A tryptophan stands at the center of this site, a broad, flat, greasy side chain with arginines and an aspartate close by. Any binder that settles here has to cover that aromatic surface and also answer the charges around it. The target is a DUF4267 domain-containing protein from Actinomycetes, and the binder is a nanobody, a single antibody domain that reaches out mainly through three loops, CDR1, CDR2 and CDR3.

Target sequence: MEKEQARQLAETVAWGRIAIGVTALVAPTLPLRPWVGRDFAWQPRAKLLARSLGARDLALGIGVILALRHDGPVRGWVEGSGVADAGDCLSTLLAFGKLPKSGRWLVLLSAAGAAAAARIAAPAVD

Starting binder: QVQLQESGGGLVQAGGSLRLSCAASGNILGLLGMGWYRQAPGKEREFVAAIHWDFDPDYADSVKGRFTISRDNAKNTVYLQMNSLKPEDTAVYYCASDLDDYWGQGTQVTVSS

The two are predicted to dock like this:
Amino acid sequence: MEKEQARQLAETVAWGRIAIGVTALVAPTLPLRPWVGRDFAWQPRAKLLARSLGARDLALGIGVILALRHDGPVRGWVEGSGVADAGDCLSTLLAFGKLPKSGRWLVLLSAAGAAAAARIAAPAVD
Amino acid sequence: QVQLQESGGGLVQAGGSLRLSCAASGNILGLLGMGWYRQAPGKEREFVAAIHWDFDPDYADSVKGRFTISRDNAKNTVYLQMNSLKPEDTAVYYCASDLDDYWGQGTQVTVSS
């Protein structure tokens, strides 16, 4: 993958991650409902965890964008984002049978896609 | 902090209708996900309906087709229109927002057979 393509892919994924992170901070039940179910999503403990995961995604996304804008090392931020996405995949797989049927696939495929994008982009981004 | 106040509960015969209201203090209703939960005696609190911005509302399977959630941003209020009520709908109904981790006292709905 060429450097310009890798940087564009990393930036696109980072903006998506920032959007998800902000959403989880201000409207945590919106990402929670498809992932963990409607009854669990409105519990205070679920909201706490969703906001914490939102903060994680926001920090990772902002890290990529700032590194790109200041011509700093981007690879570590992209790889760290991919680790977070792989962890989301693993967590979703471990609970797969207990999650909402359509939402579990949505989250699994989204996280797997983002982790794959990180794997592909990271070697070429710097 | 968003303060929520439920109203509109009461006693109704099976097959009847009620309209619950949830008034939000502060002018941020358009930024909130809002939902209704209910709790019958001896049971856990369960999801009823939720609405976010312009997204299609989400309903529990047990109330689909009978209940309608809507919002009026000018009045800073979310409504739950409950039609074709059944005795199993008897519960205390609570509204909640994404920003509020606590529920108030709720409003009692009692459906007699």
């Amino acid at each position: 993958m060429e450097k310009e393509q890798a940087r564009q892919l990393a930036e696109t994924v980072a903006w998506g991650r920032i959007a998800i992170g902000v959403t989880a901070l201000v409207a945590p039940t919106l990402p929670l409902r498809p992932w963990v179910g409607r009854d669990f999503a409105w519990q205070p403990r679920a909201k706490l965890l969703a906001r914490s995961l939102g903060a994680r995604d926001l920090a990772l996304g902002i890290g990529v964008i700032l590194a790109l804008r200041h011509d700093g090392p981007v690879r570590g931020w992209v790889e760290g984002s991919g680790v977070a996405d792989a962890g989301d995949c693993l967590s979703t797989l471990l609970a797969f049978g207990k999650l909402p049927k359509s939402g579990r696939w949505l989250v699994l495929l989204s996280a797997a896609g983002a982790a794959a994008a990180a794997r592909i982009a990271a070697p070429a981004v710097d | 902090q968003v303060q929520l106040q439920e109203s509109g509960g009461g006693l109704v015969q099976a097959g009847g209708s009620l309209r619950l209201s949830c008034a939000a203090s502060g002018n941020i209703l358009g930024l909130l996900g809002m939902g209704w939960y209910r709790q019958a005696p001896g049971k856990e609190r369960e999801f009823v309906a939720a609405i976010h911005w312009d997204f299609d509302p989400d309903y529990a399977d047990s109330v689909k087709g009978r209940f309608t959630i809507s919002r009026d941003n000018a009045k800073n209020t979310v409504y739950l229109q409950m039609n074709s009520l059944k005795p199993e709908d008897t519960a205390v109904y609570y509204c909640a927002s994404d920003l509020d981790d606590y529920w108030g006292q709720g409003t009692q709905v009692t459906v007699s057979s």

Residues are numbered straight along each chain as shown, not by an antibody scheme. All the structures and effects below are computed by a structure prediction model, not measured, and real binding may differ.

The tryptophan is the target's Trp42. In the starting model, the binder's Tyr37, Phe47, Ala50, His52 and Ala96 all pack against it. In CDR2, His52 also hydrogen-bonds to the target's Thr29 and Arg33, while Asp58 forms salt bridges with Arg33 and Arg38. In CDR3, Asp98 sits against Ala27, Pro28 and Thr29, and Asp101 pairs with Arg51. Each round below changes the parent, meaning the best design so far, and a changed design becomes the new parent only if it is predicted to be better.

What is the net effect on predicted binding when the parent is altered to give the D58W, Y59D variant? A net loss. In the parent, Asp58 pairs with the target's Arg33 and Arg38, and the backbone of Tyr59 hydrogen-bonds to Arg38. The model finds no dependable placement for the new pair, so their contacts can't be read. Tryptophan has no charge to offer the two arginines, which may be part of the problem, but the mutations came together and neither can be blamed alone. The parent stays.

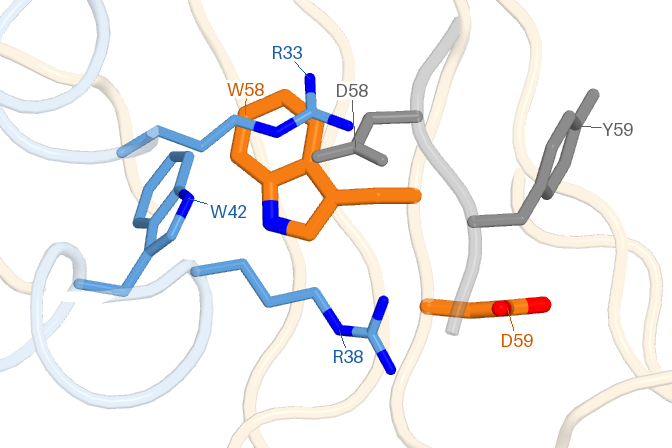
D58W and Y59D on the binder, with the target's Arg33, Arg38 and Trp42; the old side chains are gray, the new ones orange and the target's residues blue. In every panel, a dashed line is a polar contact in that particular model; a bond that most other predictions lack is treated as absent in the text.

I'd be much obliged if you could tell me whether H52Y improves the affinity of this binder for the target. Yes, predicted affinity improves. His52, in CDR2, hydrogen-bonds to Thr29 and Arg33 and packs on Leu30 and Trp42. Tyr52 keeps the bond to Thr29 and packs on Thr29, Leu30 and Arg33, giving up the bond to Arg33 and the packing on Trp42. A likely reason is that tyrosine is a larger aromatic that can still hydrogen-bond. H52Y is carried forward.

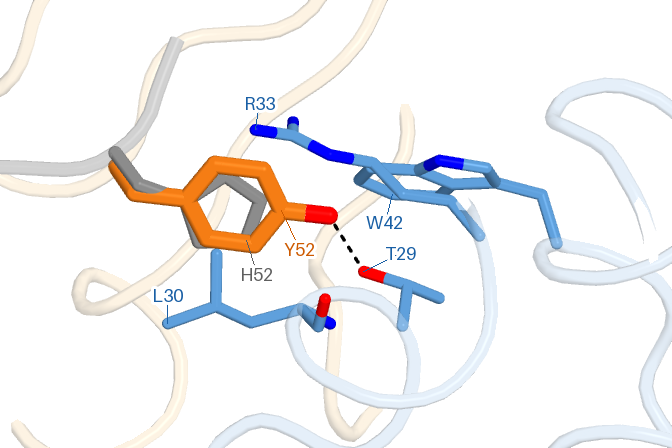
H52Y on the binder, beside the target's Thr29, Leu30, Arg33 and Trp42.

Tell me whether G35A, Y52K, D58E, Y59N together leave the binder binding the target better or worse than the parent. Far worse, by prediction, and the parent stays. Gly35 makes only slight contact with Trp42, Tyr52 and Asp58 hold the positions just described, and the Tyr59 backbone bonds to Arg38. None of the four replacements gets a trustworthy position. Y52K puts a positive charge where the parent has an aromatic ring packed on Arg33, and like charges repel, so it is a plausible contributor. The bundle can't show how much each mutation matters.

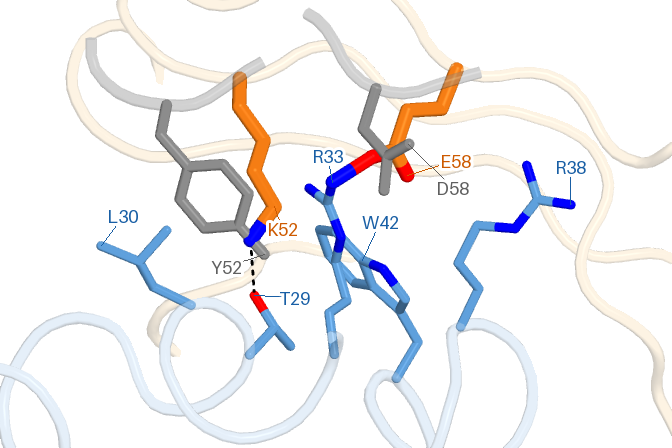
Y52K and D58E on the binder, with the target's Thr29, Leu30, Arg33, Arg38 and Trp42.

Gain, loss or no change from Y52G, D98N, L99I, D100E? A large predicted loss, so the parent is kept. Before the change, Tyr52 covers Thr29, Leu30 and Arg33; Asp98 packs on Ala27, Pro28 and Thr29 and hydrogen-bonds to Thr29; Leu99 packs on Val26; and the Asp100 backbone bonds to Lys47. Afterward the model cannot place the binder with any certainty. Glycine has no side chain to replace the tyrosine, a probable cost, though three other mutations share the result.

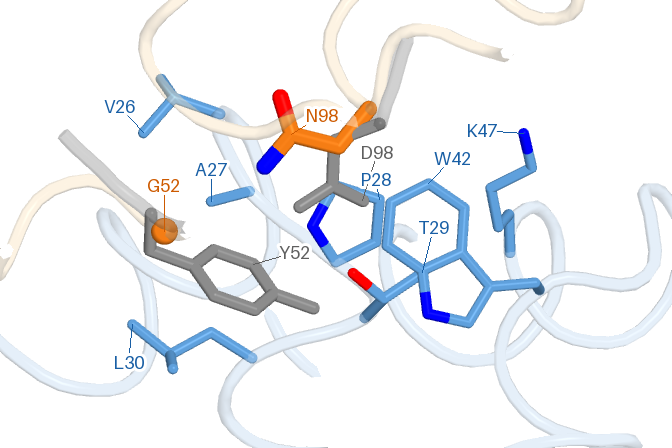
Y52G and D98N, with the variant laid onto the earlier design's pose, near the target's Val26, Ala27, Pro28, Thr29, Leu30, Trp42 and Lys47.

Explain what D58T does to the predicted binding of the binder. It impairs it badly, and this time a single mutation is responsible. Asp58 packs on the target's Arg33 and Arg38 and forms salt bridges with both. Threonine is uncharged and cannot make those bridges, and its modeled position is too uncertain to show what it does instead. Whether the missing charge accounts for the whole drop is left open. Asp58 remains in the parent.

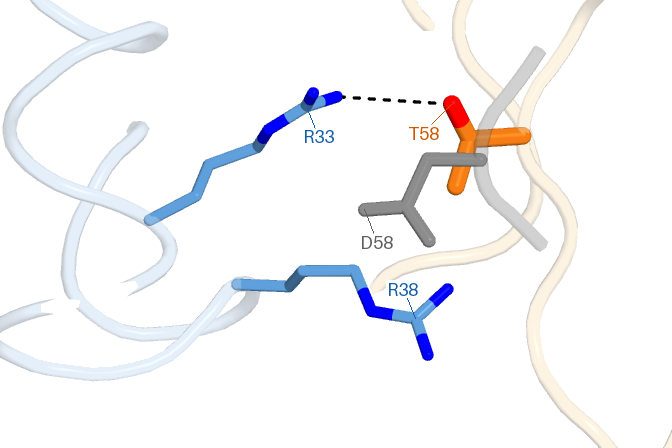
D58T on the binder, facing the target's Arg33 and Arg38.

I need a binder at least as good as the parent. Does the G33S, D58A variant clear that bar? Yes, and it is predicted to surpass it by a wide margin. Gly33, in CDR1, hardly reaches Trp42, whereas Ser33 packs on it. Ala58 gives up the salt bridges and packs on Arg38 and Asp39 instead. The whole binder also shifts: Tyr37 now hydrogen-bonds to the backbone of Trp42 and packs on Pro44, and Tyr52 bonds to the backbone of Arg38, while Phe47 loses its contacts with Arg38 and Asp39. So the Asp58 bridges are not indispensable once the pose changes. The small size of alanine and serine may permit the shift, but the two mutations are not separated. Both are carried forward.

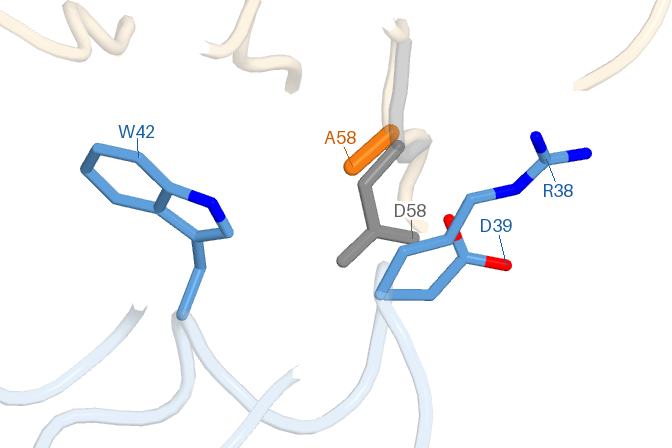
D58A, with the old binder laid onto the new pose, near the target's Arg38, Asp39 and Trp42.

What is the net effect on predicted binding when the parent is altered to give the G35I, D56G variant? A large net loss. Gly35 only grazes Trp42, but Asp56, in CDR2, forms salt bridges with the target's Arg33 and Arg38. Glycine can't supply that charge, which probably hurts. The bulky isoleucine could matter too, and with no reliable pose the two can't be told apart. The parent stands.

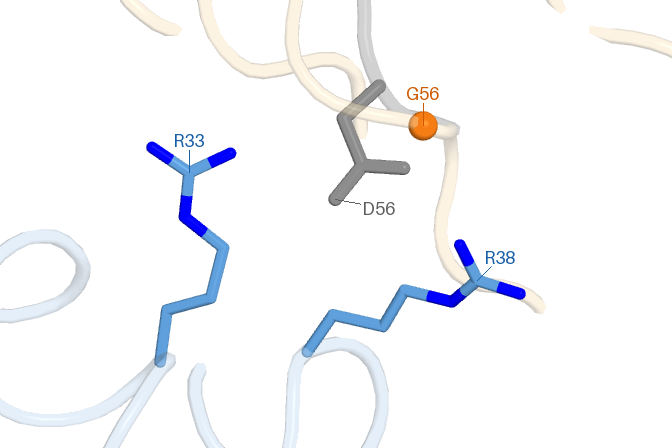
D56G, with the variant laid onto the earlier design's pose, near the target's Arg33 and Arg38.

I'd be glad to know whether P57A, D98L improves the affinity of this binder for the target. No, predicted affinity drops, and the parent is retained. Pro57 has little contact with Arg38, and Ala57 gains a backbone hydrogen bond to it. Asp98 hydrogen-bonds to Thr29 and forms a salt bridge with Lys47; Leu98 keeps only packing, on Ala27, Thr29 and Leu30. Tyr52 also loses its packing on Thr29. A greasy side chain cannot replace the polar contacts of an acid, the likelier reason for the drop, though P57A came along with it.

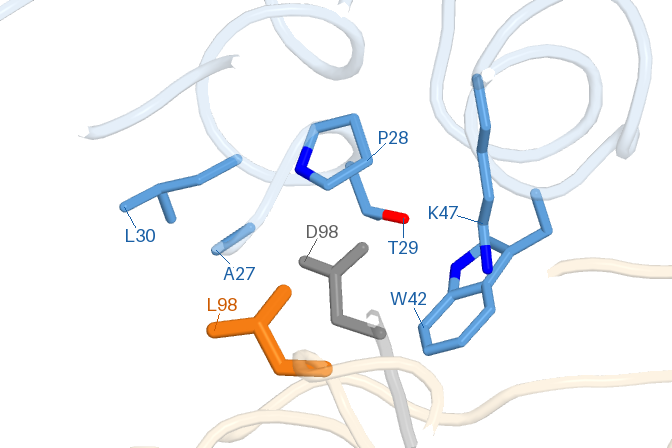
D98L on the binder, with the target's Ala27, Pro28, Thr29, Leu30, Trp42 and Lys47.

Does Y52N leave the binder binding the target better or worse than the parent? Far worse, as modeled. In the current pose, Tyr52 packs on Thr29, Arg33, Arg38 and Trp42, and hydrogen-bonds to Trp42 and to the backbone of Arg38. Asparagine is polar but small and has no ring, so it probably cannot cover the same surface. Its own placement is uncertain. Here the mutation stands alone, so the loss belongs to position 52. Tyr52 stays.

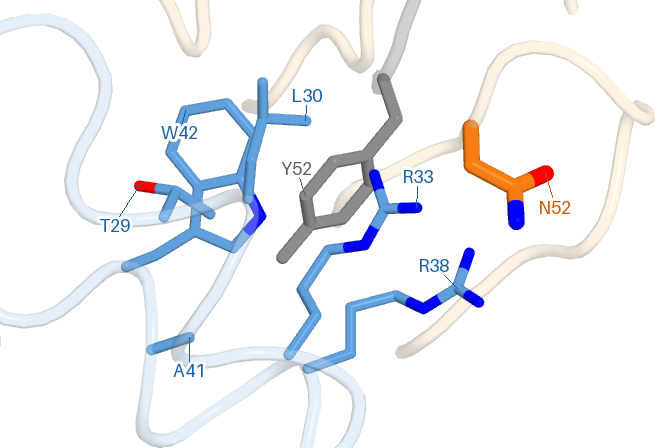
Y52N on the binder, with the target's Thr29, Leu30, Arg33, Arg38, Ala41 and Trp42.

Gain, loss or no change from M34F, A50G? A large predicted loss; the parent goes on unchanged. Ala50 packs on Trp42, while Met34 has only marginal contact with it. Glycine would remove the little side chain that Ala50 offers, but the model gives no dependable pose, and the contacts do not say which mutation does the damage.

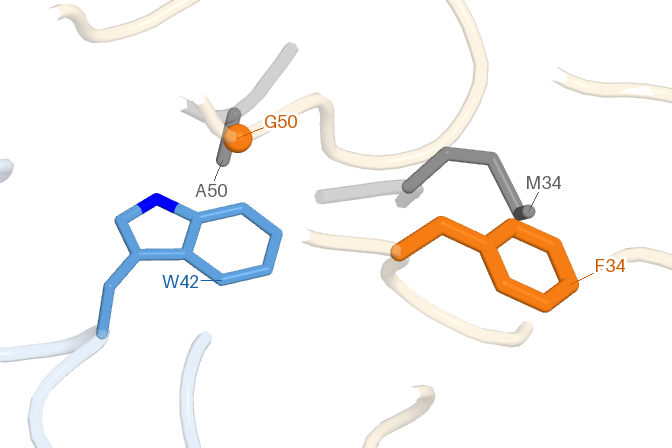
M34F and A50G on the binder, near the target's Trp42.

Explain what D54E, Y59F, S97D, D98E do to the predicted binding of the binder. Together they impair it, and the parent is kept. Yet much of the interface survives: Glu54 keeps the salt bridge with Arg33, Phe59 keeps the backbone bond to Asp39, and Asp97 still barely meets Lys47. Glu98 retains its contacts with Ala27, Pro28 and Thr29, but swaps the salt bridge with Lys47 for a backbone hydrogen bond. Ala58 loses its packing on Asp39, while Leu32 and Leu99 gain packing on Ala27 and Pro28. The lost bridge may count, but the contacts don't settle it.

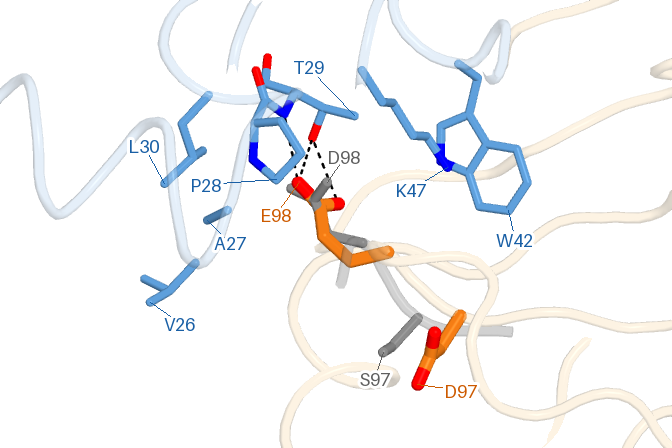
S97D and D98E on the binder, with the target's Val26, Ala27, Pro28, Thr29, Leu30, Trp42 and Lys47.

Does the Y52Q, D56V, A58V, D100E variant at least match the parent? No, it falls far short in the prediction. Tyr52 and Asp56 both engage Arg33 and Arg38, Ala58 packs on Arg38 and Asp39, and Asp100 scarcely meets Arg51. Glutamine lacks the aromatic ring and valine lacks the acid's charge, so both losses are plausible causes. No replacement has a trustworthy position, and the four are not separated. The parent remains.

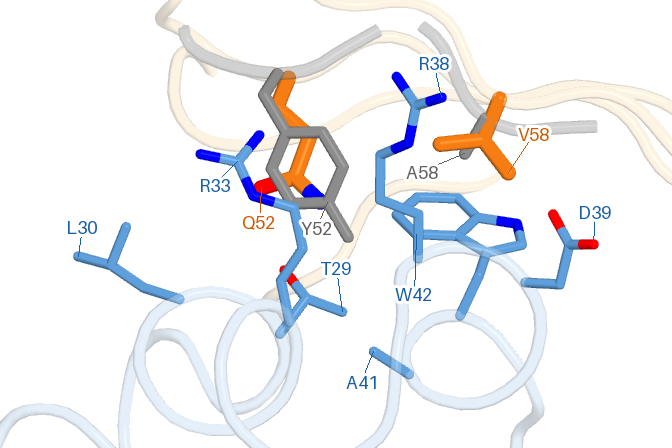
Y52Q and A58V on the binder, with the target's Thr29, Leu30, Arg33, Arg38, Asp39, Ala41 and Trp42.

What is the net effect on predicted binding when the parent is altered to give the G35S, P57V variant? A large net loss, despite some local gains. Ser35 packs on Trp42, and Val57 adds a backbone hydrogen bond to Arg38. Elsewhere, Tyr59 loses its backbone bond to Asp39 and Lys64 loses its salt bridge with the same residue. Losing the hold on Asp39 may outweigh the gains, though neither mutation can be singled out. The parent stays.

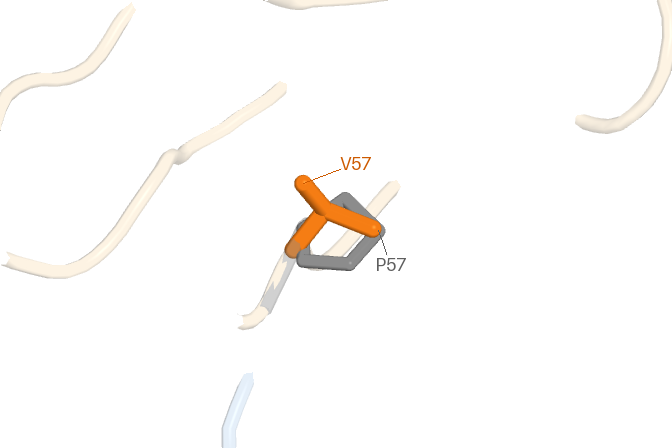
P57V on the binder, with no target residue close enough to be drawn.

Could you tell me whether S33F, S97D improves the affinity of this binder for the target? No, predicted affinity drops sharply. Ser33 packs on Trp42, and Ser97 has only a faint contact with Lys47. Phenylalanine is much larger than serine and may not fit the present pose, but the model settles on no clear arrangement and S97D shares the result. Both serines are kept.

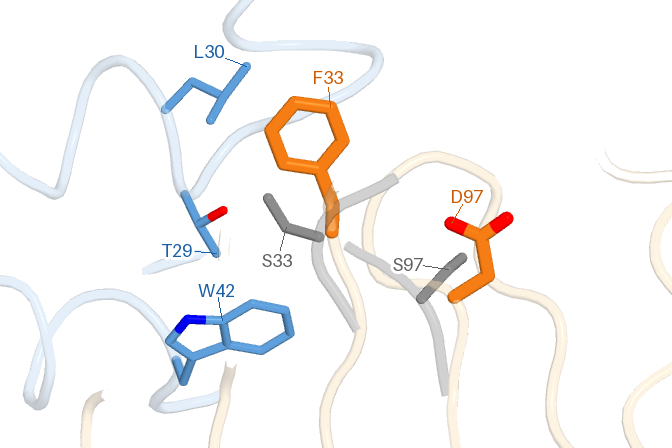
S33F and S97D, with the variant laid onto the earlier design's pose, near the target's Thr29, Leu30 and Trp42.

Is the binder better or worse at holding the target than the parent after S97D, D98K? Far worse, by prediction, so the parent is kept. Asp98 hydrogen-bonds to Thr29 and pairs with the positive Lys47. Lysine reverses the charge, setting like against like, which is the likely trouble. The new pose is unreliable, and S97D can't be cleared of a share.

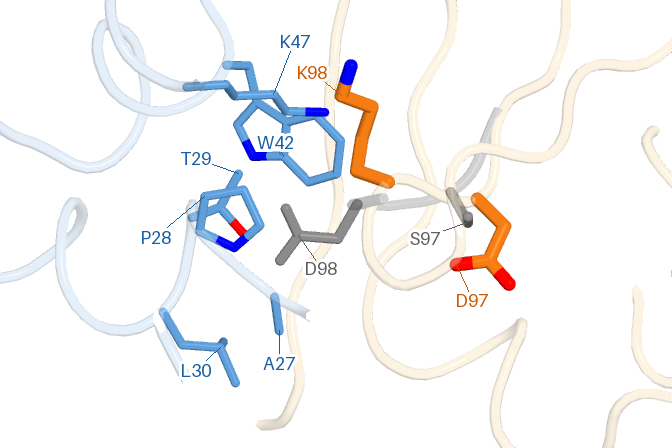
S97D and D98K, with the variant laid onto the earlier design's pose, near the target's Ala27, Pro28, Thr29, Leu30, Trp42 and Lys47.

Gain, loss or no change from M34I? A large predicted loss from one mutation. Met34, in CDR1, makes only slight contact with Trp42, so the contacts don't explain why isoleucine costs so much, and its position is not confidently modeled. Met34 stays in the parent.

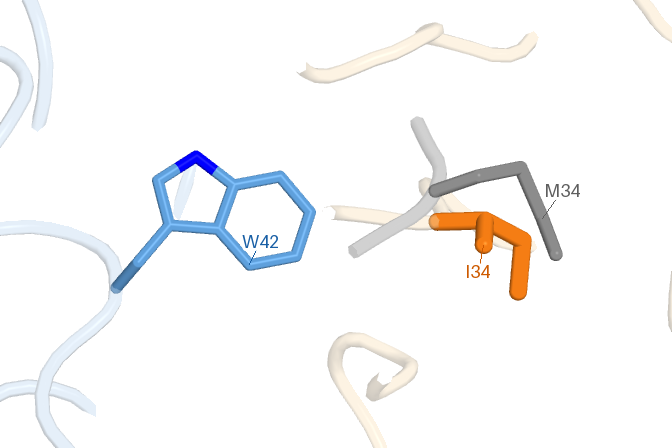
M34I on the binder, near the target's Trp42.

Explain what W53Y, F55G, P57L, D100Y do to the predicted binding of the binder. They enhance it, and all four are carried forward. Trp53 barely reaches Leu30 and Arg33, whereas Tyr53 packs on Leu30. Position 55 has no steady target contact before or after. Leu57 gains a backbone hydrogen bond to Arg38. Asp100 has little to do with Arg51, while Tyr100 packs on Val26 and pairs with it backbone to backbone. Asp98 also gains packing on Trp42. The added packing probably helps, but credit belongs to the set.

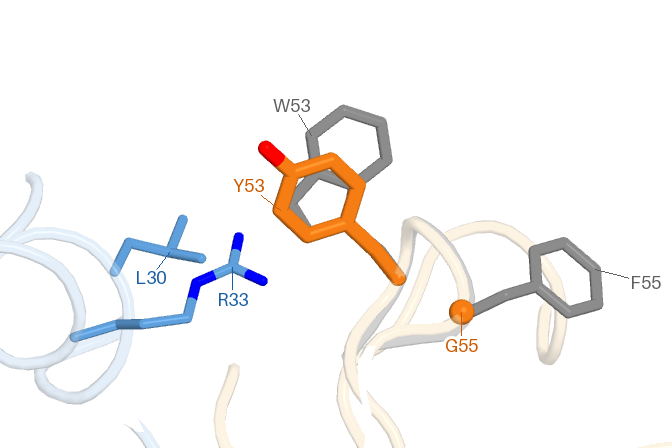
W53Y and F55G on the binder, with the target's Leu30 and Arg33.

Does the A58N variant do at least as well as the parent? No, it falls far short in the prediction. Asn58 does gain a hydrogen bond to Asp39 and packing on Arg38, and CDR3 picks up contacts with Lys47 and Arg51. But Tyr37 loses its packing on Pro44, Glu44 its salt bridge with Arg45, and Tyr59 its backbone bond to Asp39. The larger, polar side chain may disturb the neighboring contacts more than its own bond repays. Ala58 stays.

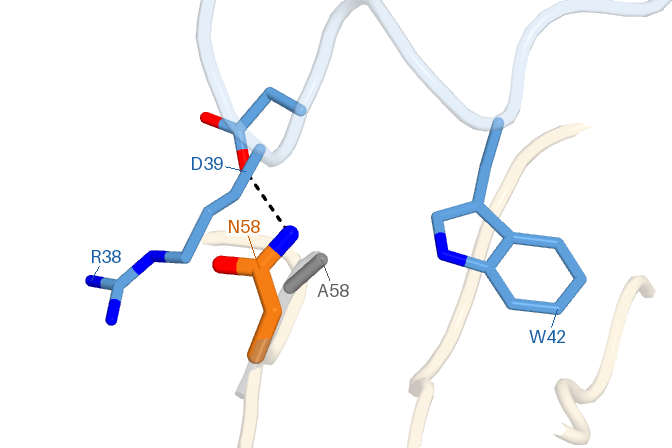
A58N on the binder, with the target's Arg38, Asp39 and Trp42.

What is the net effect on predicted binding when the parent is altered to give the Y52M variant? A large net loss. Tyr52 packs on Arg33, Arg38 and Trp42, and hydrogen-bonds to Trp42 and the backbone of Arg38. Methionine is greasy and fairly long, but it has neither the ring nor the hydroxyl, which probably explains the drop. Its placement is uncertain, and the parent is unchanged.

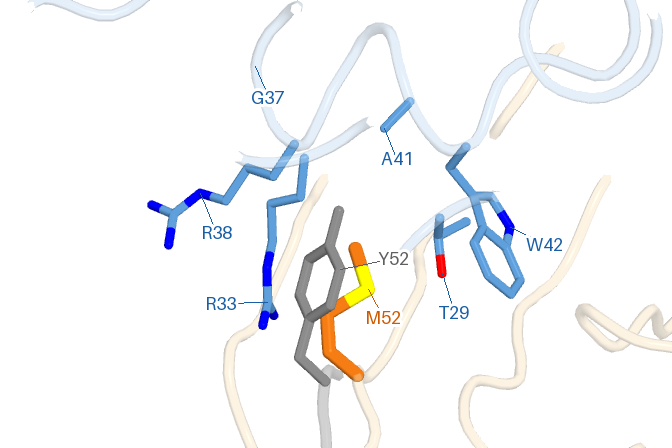
Y52M on the binder, with the target's Thr29, Arg33, Gly37, Arg38, Ala41 and Trp42.

That parent is the best design overall, predicted to bind far better than the start. It carries G33S, H52Y, W53Y, F55G, P57L, D58A and D100Y.

Final binder: QVQLQESGGGLVQAGGSLRLSCAASGNILGLLSMGWYRQAPGKEREFVAAIYYDGDLAYADSVKGRFTISRDNAKNTVYLQMNSLKPEDTAVYYCASDLYDYWGQGTQVTVSS

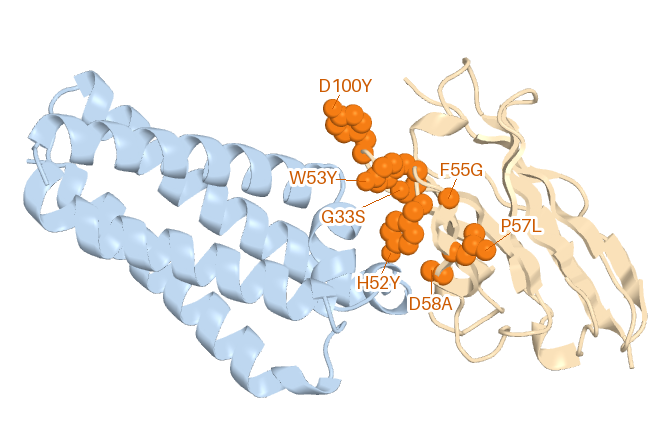
The whole final complex, with the target in pale blue, the binder in pale orange and the side chains that differ from the start as orange spheres.

So what does this target want from a binder? The predictions favor an aromatic residue that can also hydrogen-bond at position 52, where it meets Trp42, Arg33 and Arg38. Tyrosine beats histidine there, and asparagine and methionine each fail alone. They favor an acid at 98, close to Thr29 and Lys47: asparagine, leucine, lysine and even glutamate all appear in losing variants, though never alone. Asp56 also looks worth keeping for its bridges to Arg33 and Arg38, on the same shared evidence.

Position 58 depends on the pose. Aspartate outdoes threonine in the first arrangement; in the shifted one, small alanine serves well and asparagine does not. Serine at 33 suits Trp42, while phenylalanine there came with a large loss. Tyrosines at 53 and 100 add packing on Leu30 and Val26, as part of a winning set. Met34 is best left alone, as is Gly35, which was changed only in losing company. What to avoid, then, is a positive charge facing Lys47, a small or ringless side chain at 52, and any local gain that loosens the binder's hold on Asp39.